Nanobody design against a clostridial DUF3343 protein

The target was a DUF3343 domain-containing protein from Clostridia, possibly a single domain of it.

Target sequence: MSIRYNLYITFPSIHDVLAMEKALKSVRDTSIRFEIVPTPQSLTKSCSSCIKTDEQNKGAILEIARKTHIPVTGVYLMEDKFS

Starting nanobody, numbered sequentially like the target: EVQLQASGGGLVQAGGSLRLSCAASGRTSSINGMAWFRQAPGKEREFVTAIILKDGVKSYTDSVKGRFTISRDNAKNTVYLEMNSLKPEDTAVYYCATLNPKGGIISLNDKDYAYWGQGTQVTVSS

Here is the predicted structure of the unmutated complex.
């Protein structure tokens, strides 16, 4: 694992980011690890914060967003040294 | 500007295999990656897979993992999509597209892609 790619999920507003954080924390399974981070500059036209997580969590996170009606503007797999 | 030519589609029975090609021409030095999207009748265009050309990093949508393989031939500016264990649900027009962002990024949103091929029809009969 010499080069790390992470999943970045972007949202229309900070309200949506915080709603997603709340939804992810209310899942009793703690296997989904995530952080709220500054949105990488290459991902323009998004809220200044986004969620960073492991790519393997993509399916679970998108399903939670769909069920809770949290809008997602983008999903990116991105190399850390470019952000 | 970049031109993309997708080919290799056809009619195949469920369980069968197809190999798609997407060849790039024009200003190919600006291409950082290539992706496949598909669109079934009456549905929105959806991400299938992509590859970053410089390092071969790949991503697949969940429904095709283990059945589809993307690969690259950088000398020919071409990517391939090997599709195995095809299902009727895989029936769609398959489009290739270039990644527009800086290298090291794969996007699942078709609006992030600048150049598109015309598509190739894949039909899987049951």
């Amino acid at each position: 694992m010499s080069i790390r790619y992470n999943l970045y999920i972007t949202f229309p507003s900070i309200h949506d980011v915080l709603a997603m954080e709340k939804a992810l924390k209310s899942v009793r399974d703690t296997s989904i690890r995530f952080e709220i981070v500054p949105t990488p500059q290459s991902l323009t036209k998004s809220c200044s914060s986004c969620i960073k997580t492991d790519e393997q969590n993509k399916g679970a996170i998108l399903e939670i967003a769909r069920k809770t009606h949290i809008p997602v503007t983008g999903v990116y797999l991105m190399e850390d040294k470019f952000s | 500007e970049v031109q993309l030519q997708a080919s290799g589609g056809g009619l195949v029975q469920a369980g069968g295999s197809l190999r798609l090609s997407c060849a790039a021409s024009g200003r190919t030095s600006s291409i950082n990656g290539m992706a496949w999207f598909r669109q079934a009748p009456g549905k929105e265009r959806e991400f299938v897979t992509a590859i970053i050309l410089k390092d071969g990093v790949k991503s697949y949508t969940d429904s095709v993992k283990g059945r589809f393989t993307i690969s690259r031939d950088n000398a020919k500016n071409t990517v391939y999509l090997e599709m195995n264990s095809l299902k009727p649900e895989d029936t769609a027009v398959y489009y290739c597209a270039t990644l527009n962002p800086k290298g090291g990024i794969i996007s699942l949103n078709d609006k992030d892609y600048a150049y598109w091929g015309q598509g190739t029809q894949v039909t899987v009969s049951s």

All structures and outcomes here are model predictions, and none was tested experimentally.

Trial 1 made the swaps G104L and D112P in CDR3 of the starting design, the first template. Binder G104 had a backbone hydrogen bond with target E79, and D112 hydrogen-bonded to target Y76. The binder with both swaps was predicted to underperform the template by far. It could not be placed reliably on the target. Proline cannot reproduce aspartate's side-chain bond, but either swap could have been responsible.

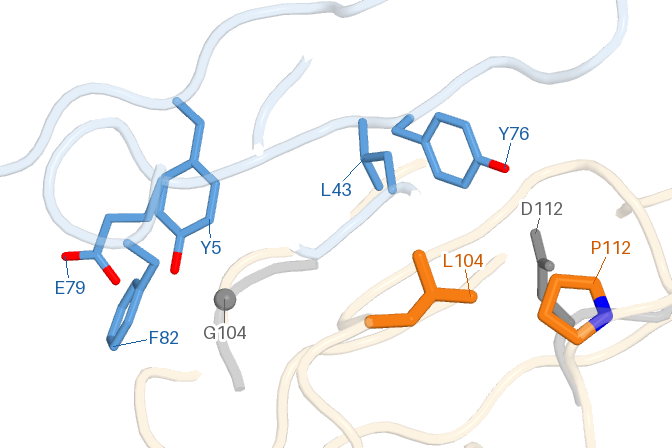
G104L and D112P overlaid on the template's pose near target Y5, Y76 and E79, with old side chains gray, new ones orange and target residues blue. In every panel, a dashed line is a polar contact in that particular model; the text follows the consensus of the predictions, so the two can differ.

Trial 2 paired L108E with D112N, again changing the partner of target Y76. Binder L108 lay against target V75 and shared a backbone hydrogen bond with it. Adding these swaps was expected to make binding much weaker. No dependable pose emerged, though a charge beside a nonpolar valine would plausibly be costly.

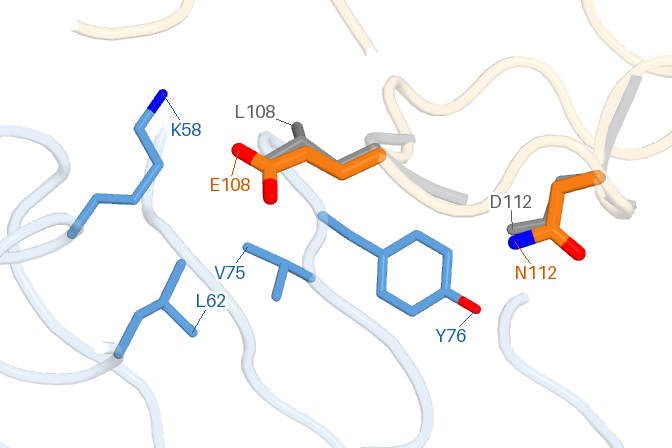
L108E and D112N overlaid on the template's pose near target K58, V75 and Y76.

Trial 3 combined S107A and L108G, at neighbours that rested on target Y76 and V75 respectively. Against the template, the variant lost heavily on predicted affinity. Its placement was uncertain. Glycine removes the leucine's nonpolar surface and loosens the backbone, either of which may have mattered.

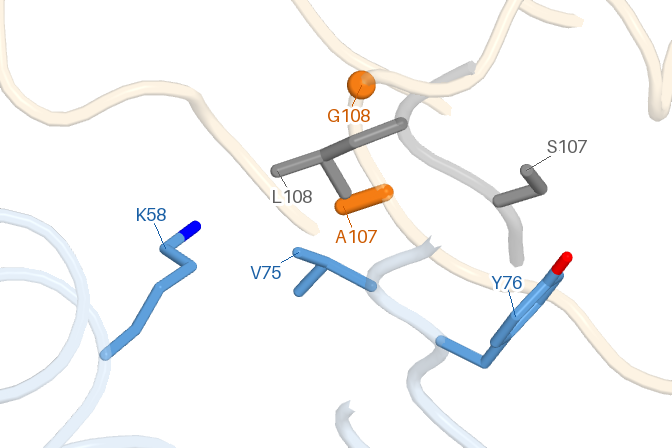
L108G and S107A overlaid on the template's pose near target K58, V75 and Y76.

Trial 4 tried V57A in CDR2, where the valine touched target Y5, with D112V at the contact with target Y76. The variant was predicted to bind far less avidly than the template. The model settled on no clear complex. Less cover for Y5 and the loss of a polar partner for Y76 were both possible causes.

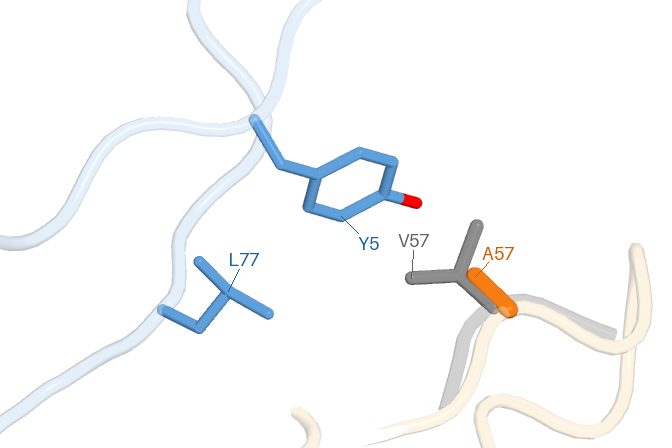
V57A overlaid on the template's pose near target Y5 and L77.

Trial 5 made I52V, G104L, I106F and L108F. Binder I52 touched target Y5, while G104, I106 and L108 made backbone hydrogen bonds with target E79, L77 and V75, a pattern typical of paired strands. The binder with these swaps fell far short of the template in the predictions. No trustworthy pose was found. So much added bulk may have disturbed the pairing, but no single swap could be blamed.

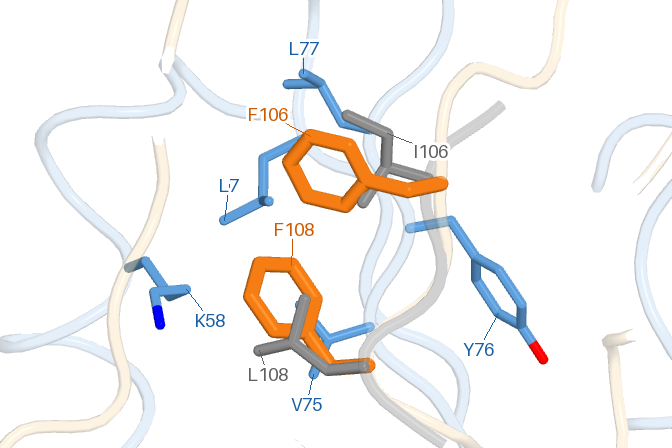
L108F and I106F near target L7, V75, Y76 and L77.

Trial 6 tested N109F alone, at a CDR3 asparagine that only grazed target T73. Adding it was predicted to make binding tighter. The phenylalanine spread across target V72, T73, G74 and V75, probably burying surface that the small polar residue had left uncovered. This variant became the template.

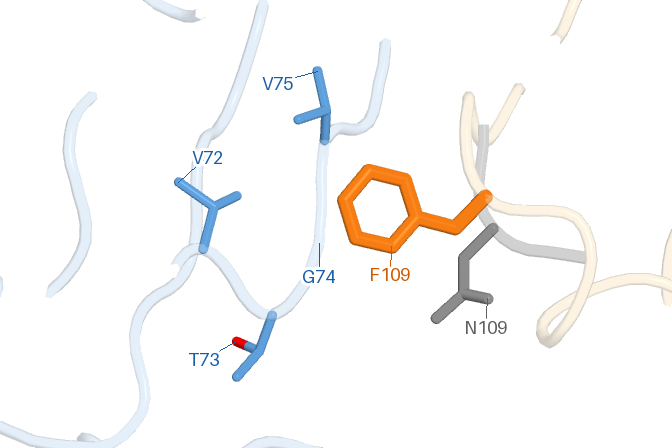
N109F beside target V72, T73, G74 and V75.

Trial 7 combined G104V, at the backbone link to target E79, with F109N, at the ring covering target V72 to V75. Against the template, the variant lost by a wide margin on computed affinity. V104 touched target Y5 but no longer bonded to E79, and N109 offered only a hydrogen bond to the target T73 backbone. Giving up the ring presumably undid the previous gain, and the branched valine may also have strained the pairing.

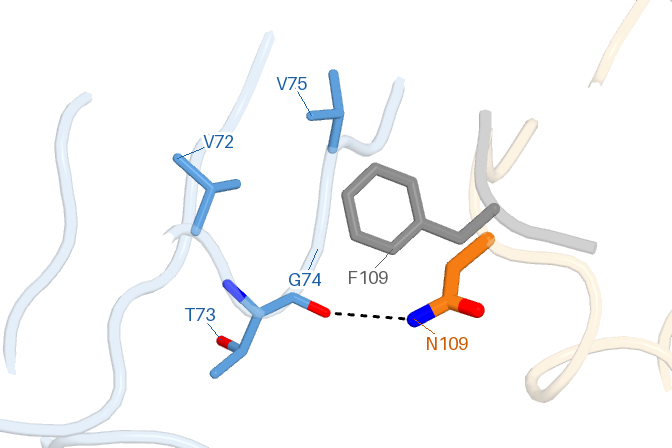
F109N beside target V72, T73, G74 and V75.

Trial 8 made G104N and L108Y. The glycine had its backbone bond to target E79, and the leucine, bonded to the target V75 backbone, now touched both V75 and target K58. The variant was predicted to bind more avidly than the template. Both backbone bonds survived. N104 added a further hydrogen bond to E79 and contact with target Y5, while Y108 extended to target L7, Y76 and L77. These gains apparently outweighed the loss of binder K54's salt bridge to E79 and binder Y60's hydrogen bond to target K58. Both swaps were carried forward, their separate shares unknown.

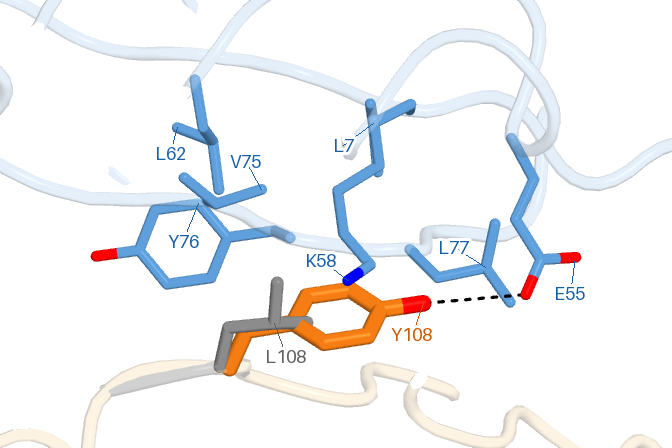
L108Y among target L7, K58, V75, Y76 and L77.

Trial 9 made I52V, I105M, I106L and S107A. Binder I52 touched target Y5, I105 lay on target Y76 and M78, I106 rested on and backbone-bonded to target L77, and S107 touched Y76. The binder with these swaps was predicted to outbind the template. All those contacts remained, and M105 also reached target L43. The longer, flexible methionine may have helped, as might subtler changes of fit, but none was isolated. All four entered the template.

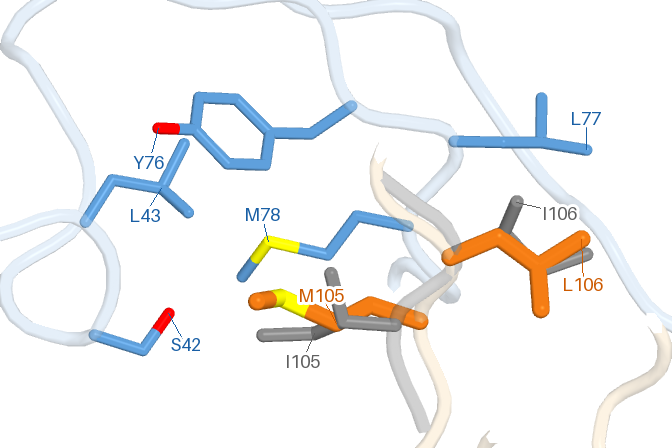
I105M and I106L near target L43, Y76, L77 and M78.

Trial 10 tested Y108V, where the tyrosine lay against target K58, V75, Y76 and L77. Adding this swap was expected to weaken binding. Valine kept only the packing and backbone bond with V75, although binder Y60 regained its bond to target K58. The ring's wider reach therefore seemed worth more than that bond.

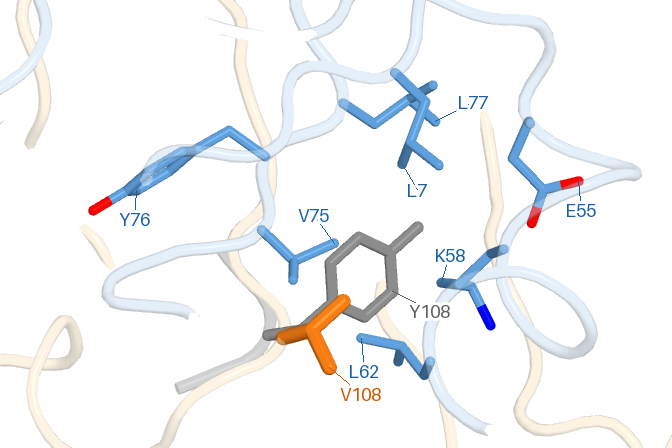
Y108V among target L7, K58, V75, Y76 and L77.

Trial 11 introduced G103D at a CDR3 glycine with no lasting target contact. Against the template, the variant roughly tied on predicted affinity and was not kept. The aspartate hydrogen-bonded to target S42, touched M78 and formed a salt bridge with K81. The cost of stripping water from a charged group may have cancelled these gains.

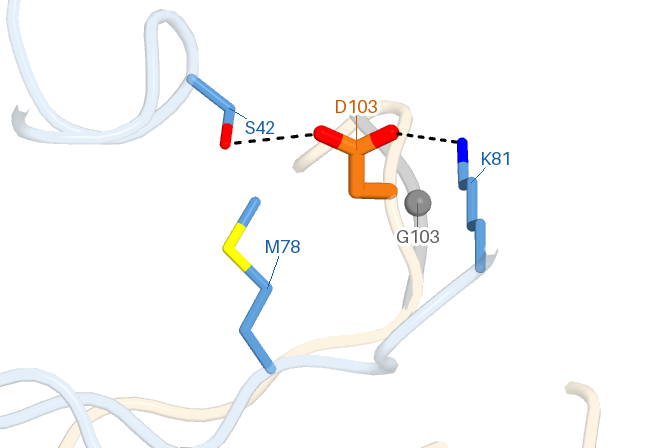
G103D beside target S42, M78 and K81.

Trial 12 made K58T in the binder's CDR2, whose lysine only brushed target E55. The variant was expected to bind about as well as the template, which stayed unchanged. Threonine made no persistent contact, suggesting that this position contributed little.

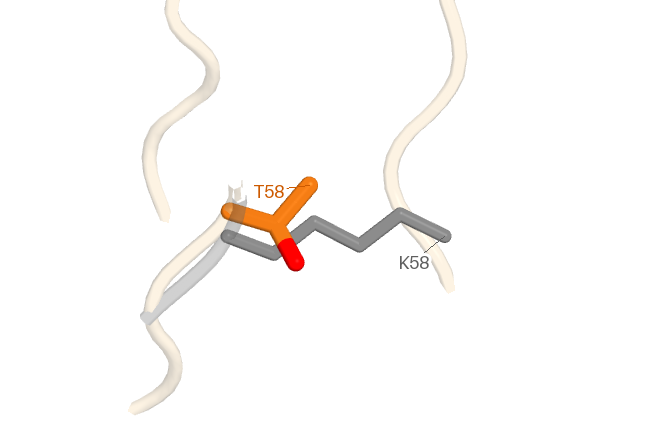
K58T on the binder, with no target residue close enough to draw.

Trial 13 combined V52Y, N104H, Y108T and F109W. Binder V52 and N104 touched target Y5, N104 also bonded to target E79, and the rings at 108 and 109 covered target K58 and V72 to L77. The binder with these swaps was predicted to underperform the template badly. It had no reliable pose. Threonine probably gave up the tyrosine's reach, and the larger residues elsewhere may have added crowding.

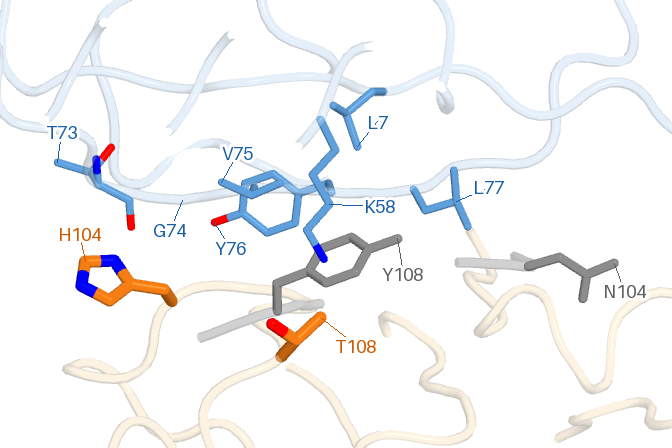
Y108T and N104H near target L7, K58, V75, Y76 and L77.

Trial 14 made K58L, N104Q, L106R and F109Y. Binder K58 scarcely met target E55, N104 engaged target Y5 and E79, L106 paired with target L77, and F109 covered target V72 to V75. Adding these swaps was predicted to weaken binding greatly. The complex could not be modelled with confidence. Arginine's charge beside the nonpolar L77 was one suspect among the four.

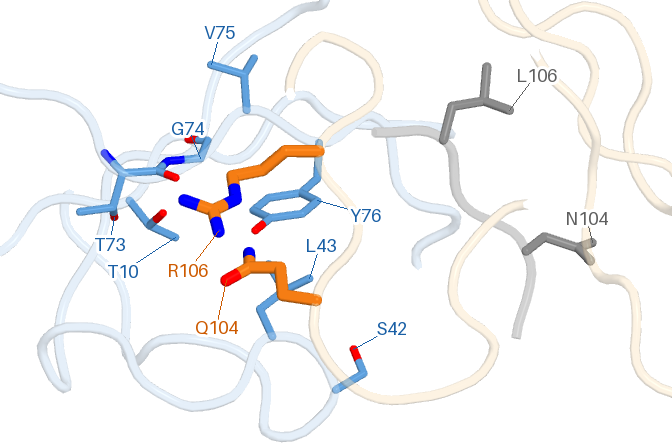
N104Q and L106R overlaid on the template's pose near target S42, L43, V75 and Y76.

Trial 15 combined D55G, K58M, Y108I and F109Y. Binder D55 touched target I3 and hydrogen-bonded to Y5, though it sat near the like-charged E79. Binder K58 was marginal, and the two rings covered target K58 and V72 to L77. Against the template, the variant lost heavily on modelled affinity. G55 merely grazed E79, M58 made no steady contact, and I108 reached only target K58 and V75, while Y109 kept the phenylalanine's contacts. Binder V52 also left Y5, and N104 lost its packing and backbone bond with E79. The interface seemed to have loosened in several places, outweighing any relief of charge repulsion.

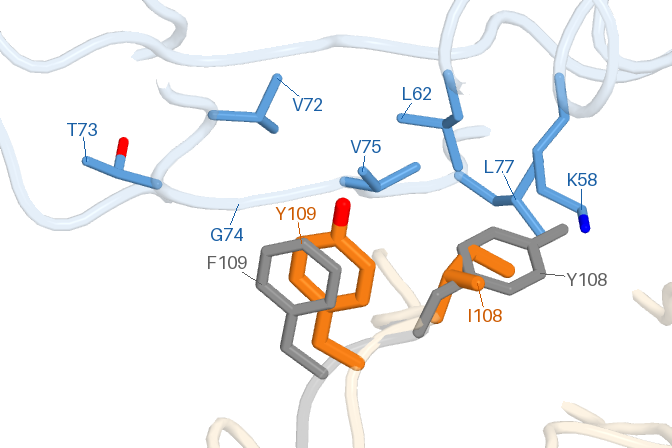
Y108I and F109Y near target K58, V72, T73, V75 and L77.

Trial 16 made V57F, S59R, Y108A and F109Y. In CDR2, V57 touched target Y5 and S59 hydrogen-bonded to target E55, while the CDR3 rings lay over target K58 and V72 to L77. The variant was expected to bind far less avidly than the template. No convincing pose resulted. Alanine presumably forfeited the tyrosine's packing, but the other swaps could also have contributed.

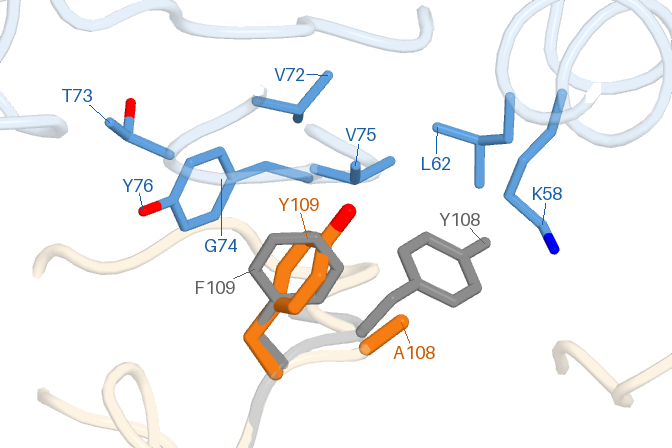
Y108A and F109Y overlaid on the template's pose near target K58, V72, V75 and Y76.

Trial 17 made V52I, M105L, L106I and Y108L. Binder V52 touched target Y5, M105 spanned target L43, Y76 and M78, L106 paired with target L77, and Y108 met target K58 and V75 to L77. The binder with these swaps trailed the template by far in the predictions. I52 and I106 kept their partners, but L105 touched only M78, and L108 only K58 and V75. Binder N104 lost its Y5 contact and its backbone bond to E79. Reduced coverage, notably of Y76, probably outweighed the return of binder Y60's bond and the easing of D55's repulsion with E79.

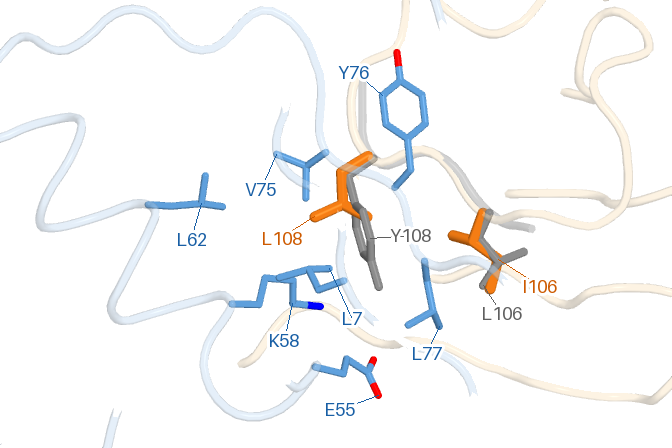
Y108L and L106I near target L7, K58, V75, Y76 and L77.

Trial 18 tested N100D at a CDR3 position with no regular target contact. Adding it was predicted to leave binding about the same, and it was not kept. The aspartate also stayed clear of the target, and a new contact between binder K102 and target S42 apparently added little.

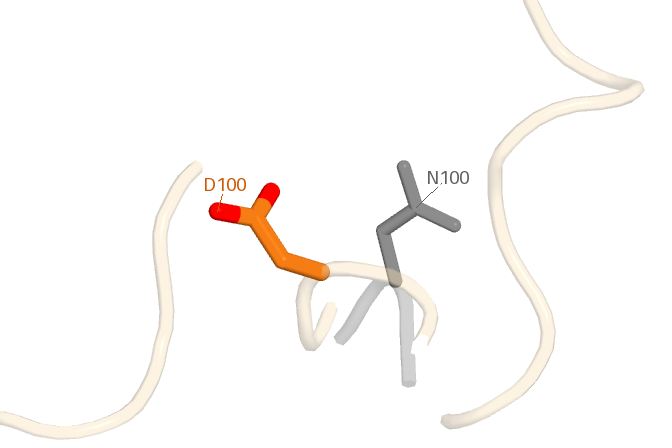
N100D on the binder, with no target residue close enough to draw.

The best design was the one from trial 9, carrying I52V, G104N, I105M, I106L, S107A, L108Y and N109F. It had a confidently modelled interface and was predicted to bind far better than the starting nanobody.

Final sequence: EVQLQASGGGLVQAGGSLRLSCAASGRTSSINGMAWFRQAPGKEREFVTAIVLKDGVKSYTDSVKGRFTISRDNAKNTVYLEMNSLKPEDTAVYYCATLNPKGNMLAYFDKDYAYWGQGTQVTVSS

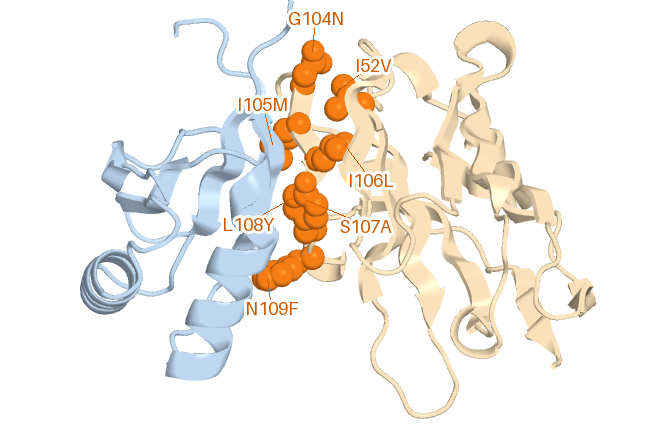
The final complex, with the target pale blue, the binder pale orange and side chains that differ from the start as orange spheres.

Overall, the predictions favored a CDR3 that paired its backbone at 104, 106 and 108 with target E79, L77 and V75 and covered the surrounding surface. The clearest preferences were phenylalanine at binder 109, over target V72 to V75, and tyrosine at 108, reaching target K58, Y76 and L77. Asparagine at 104 and the nonpolar M105, L106 and A107 were favored only as parts of combinations. The best design also held target Y5 with small nonpolar residues at 52 and 57 and a hydrogen bond from D55, and it bonded binder S59 to target E55, K111 to the T73 backbone and D112 to Y76.

The predictions argued against shrinking the side chain at 108. Charges at 106 or 108, residues other than glycine or asparagine at 104, and replacements of D112 appeared only in poor variants, though always alongside other swaps. Single polar swaps at binder 58, 100 and 103 brought no predicted gain, even when one added a salt bridge.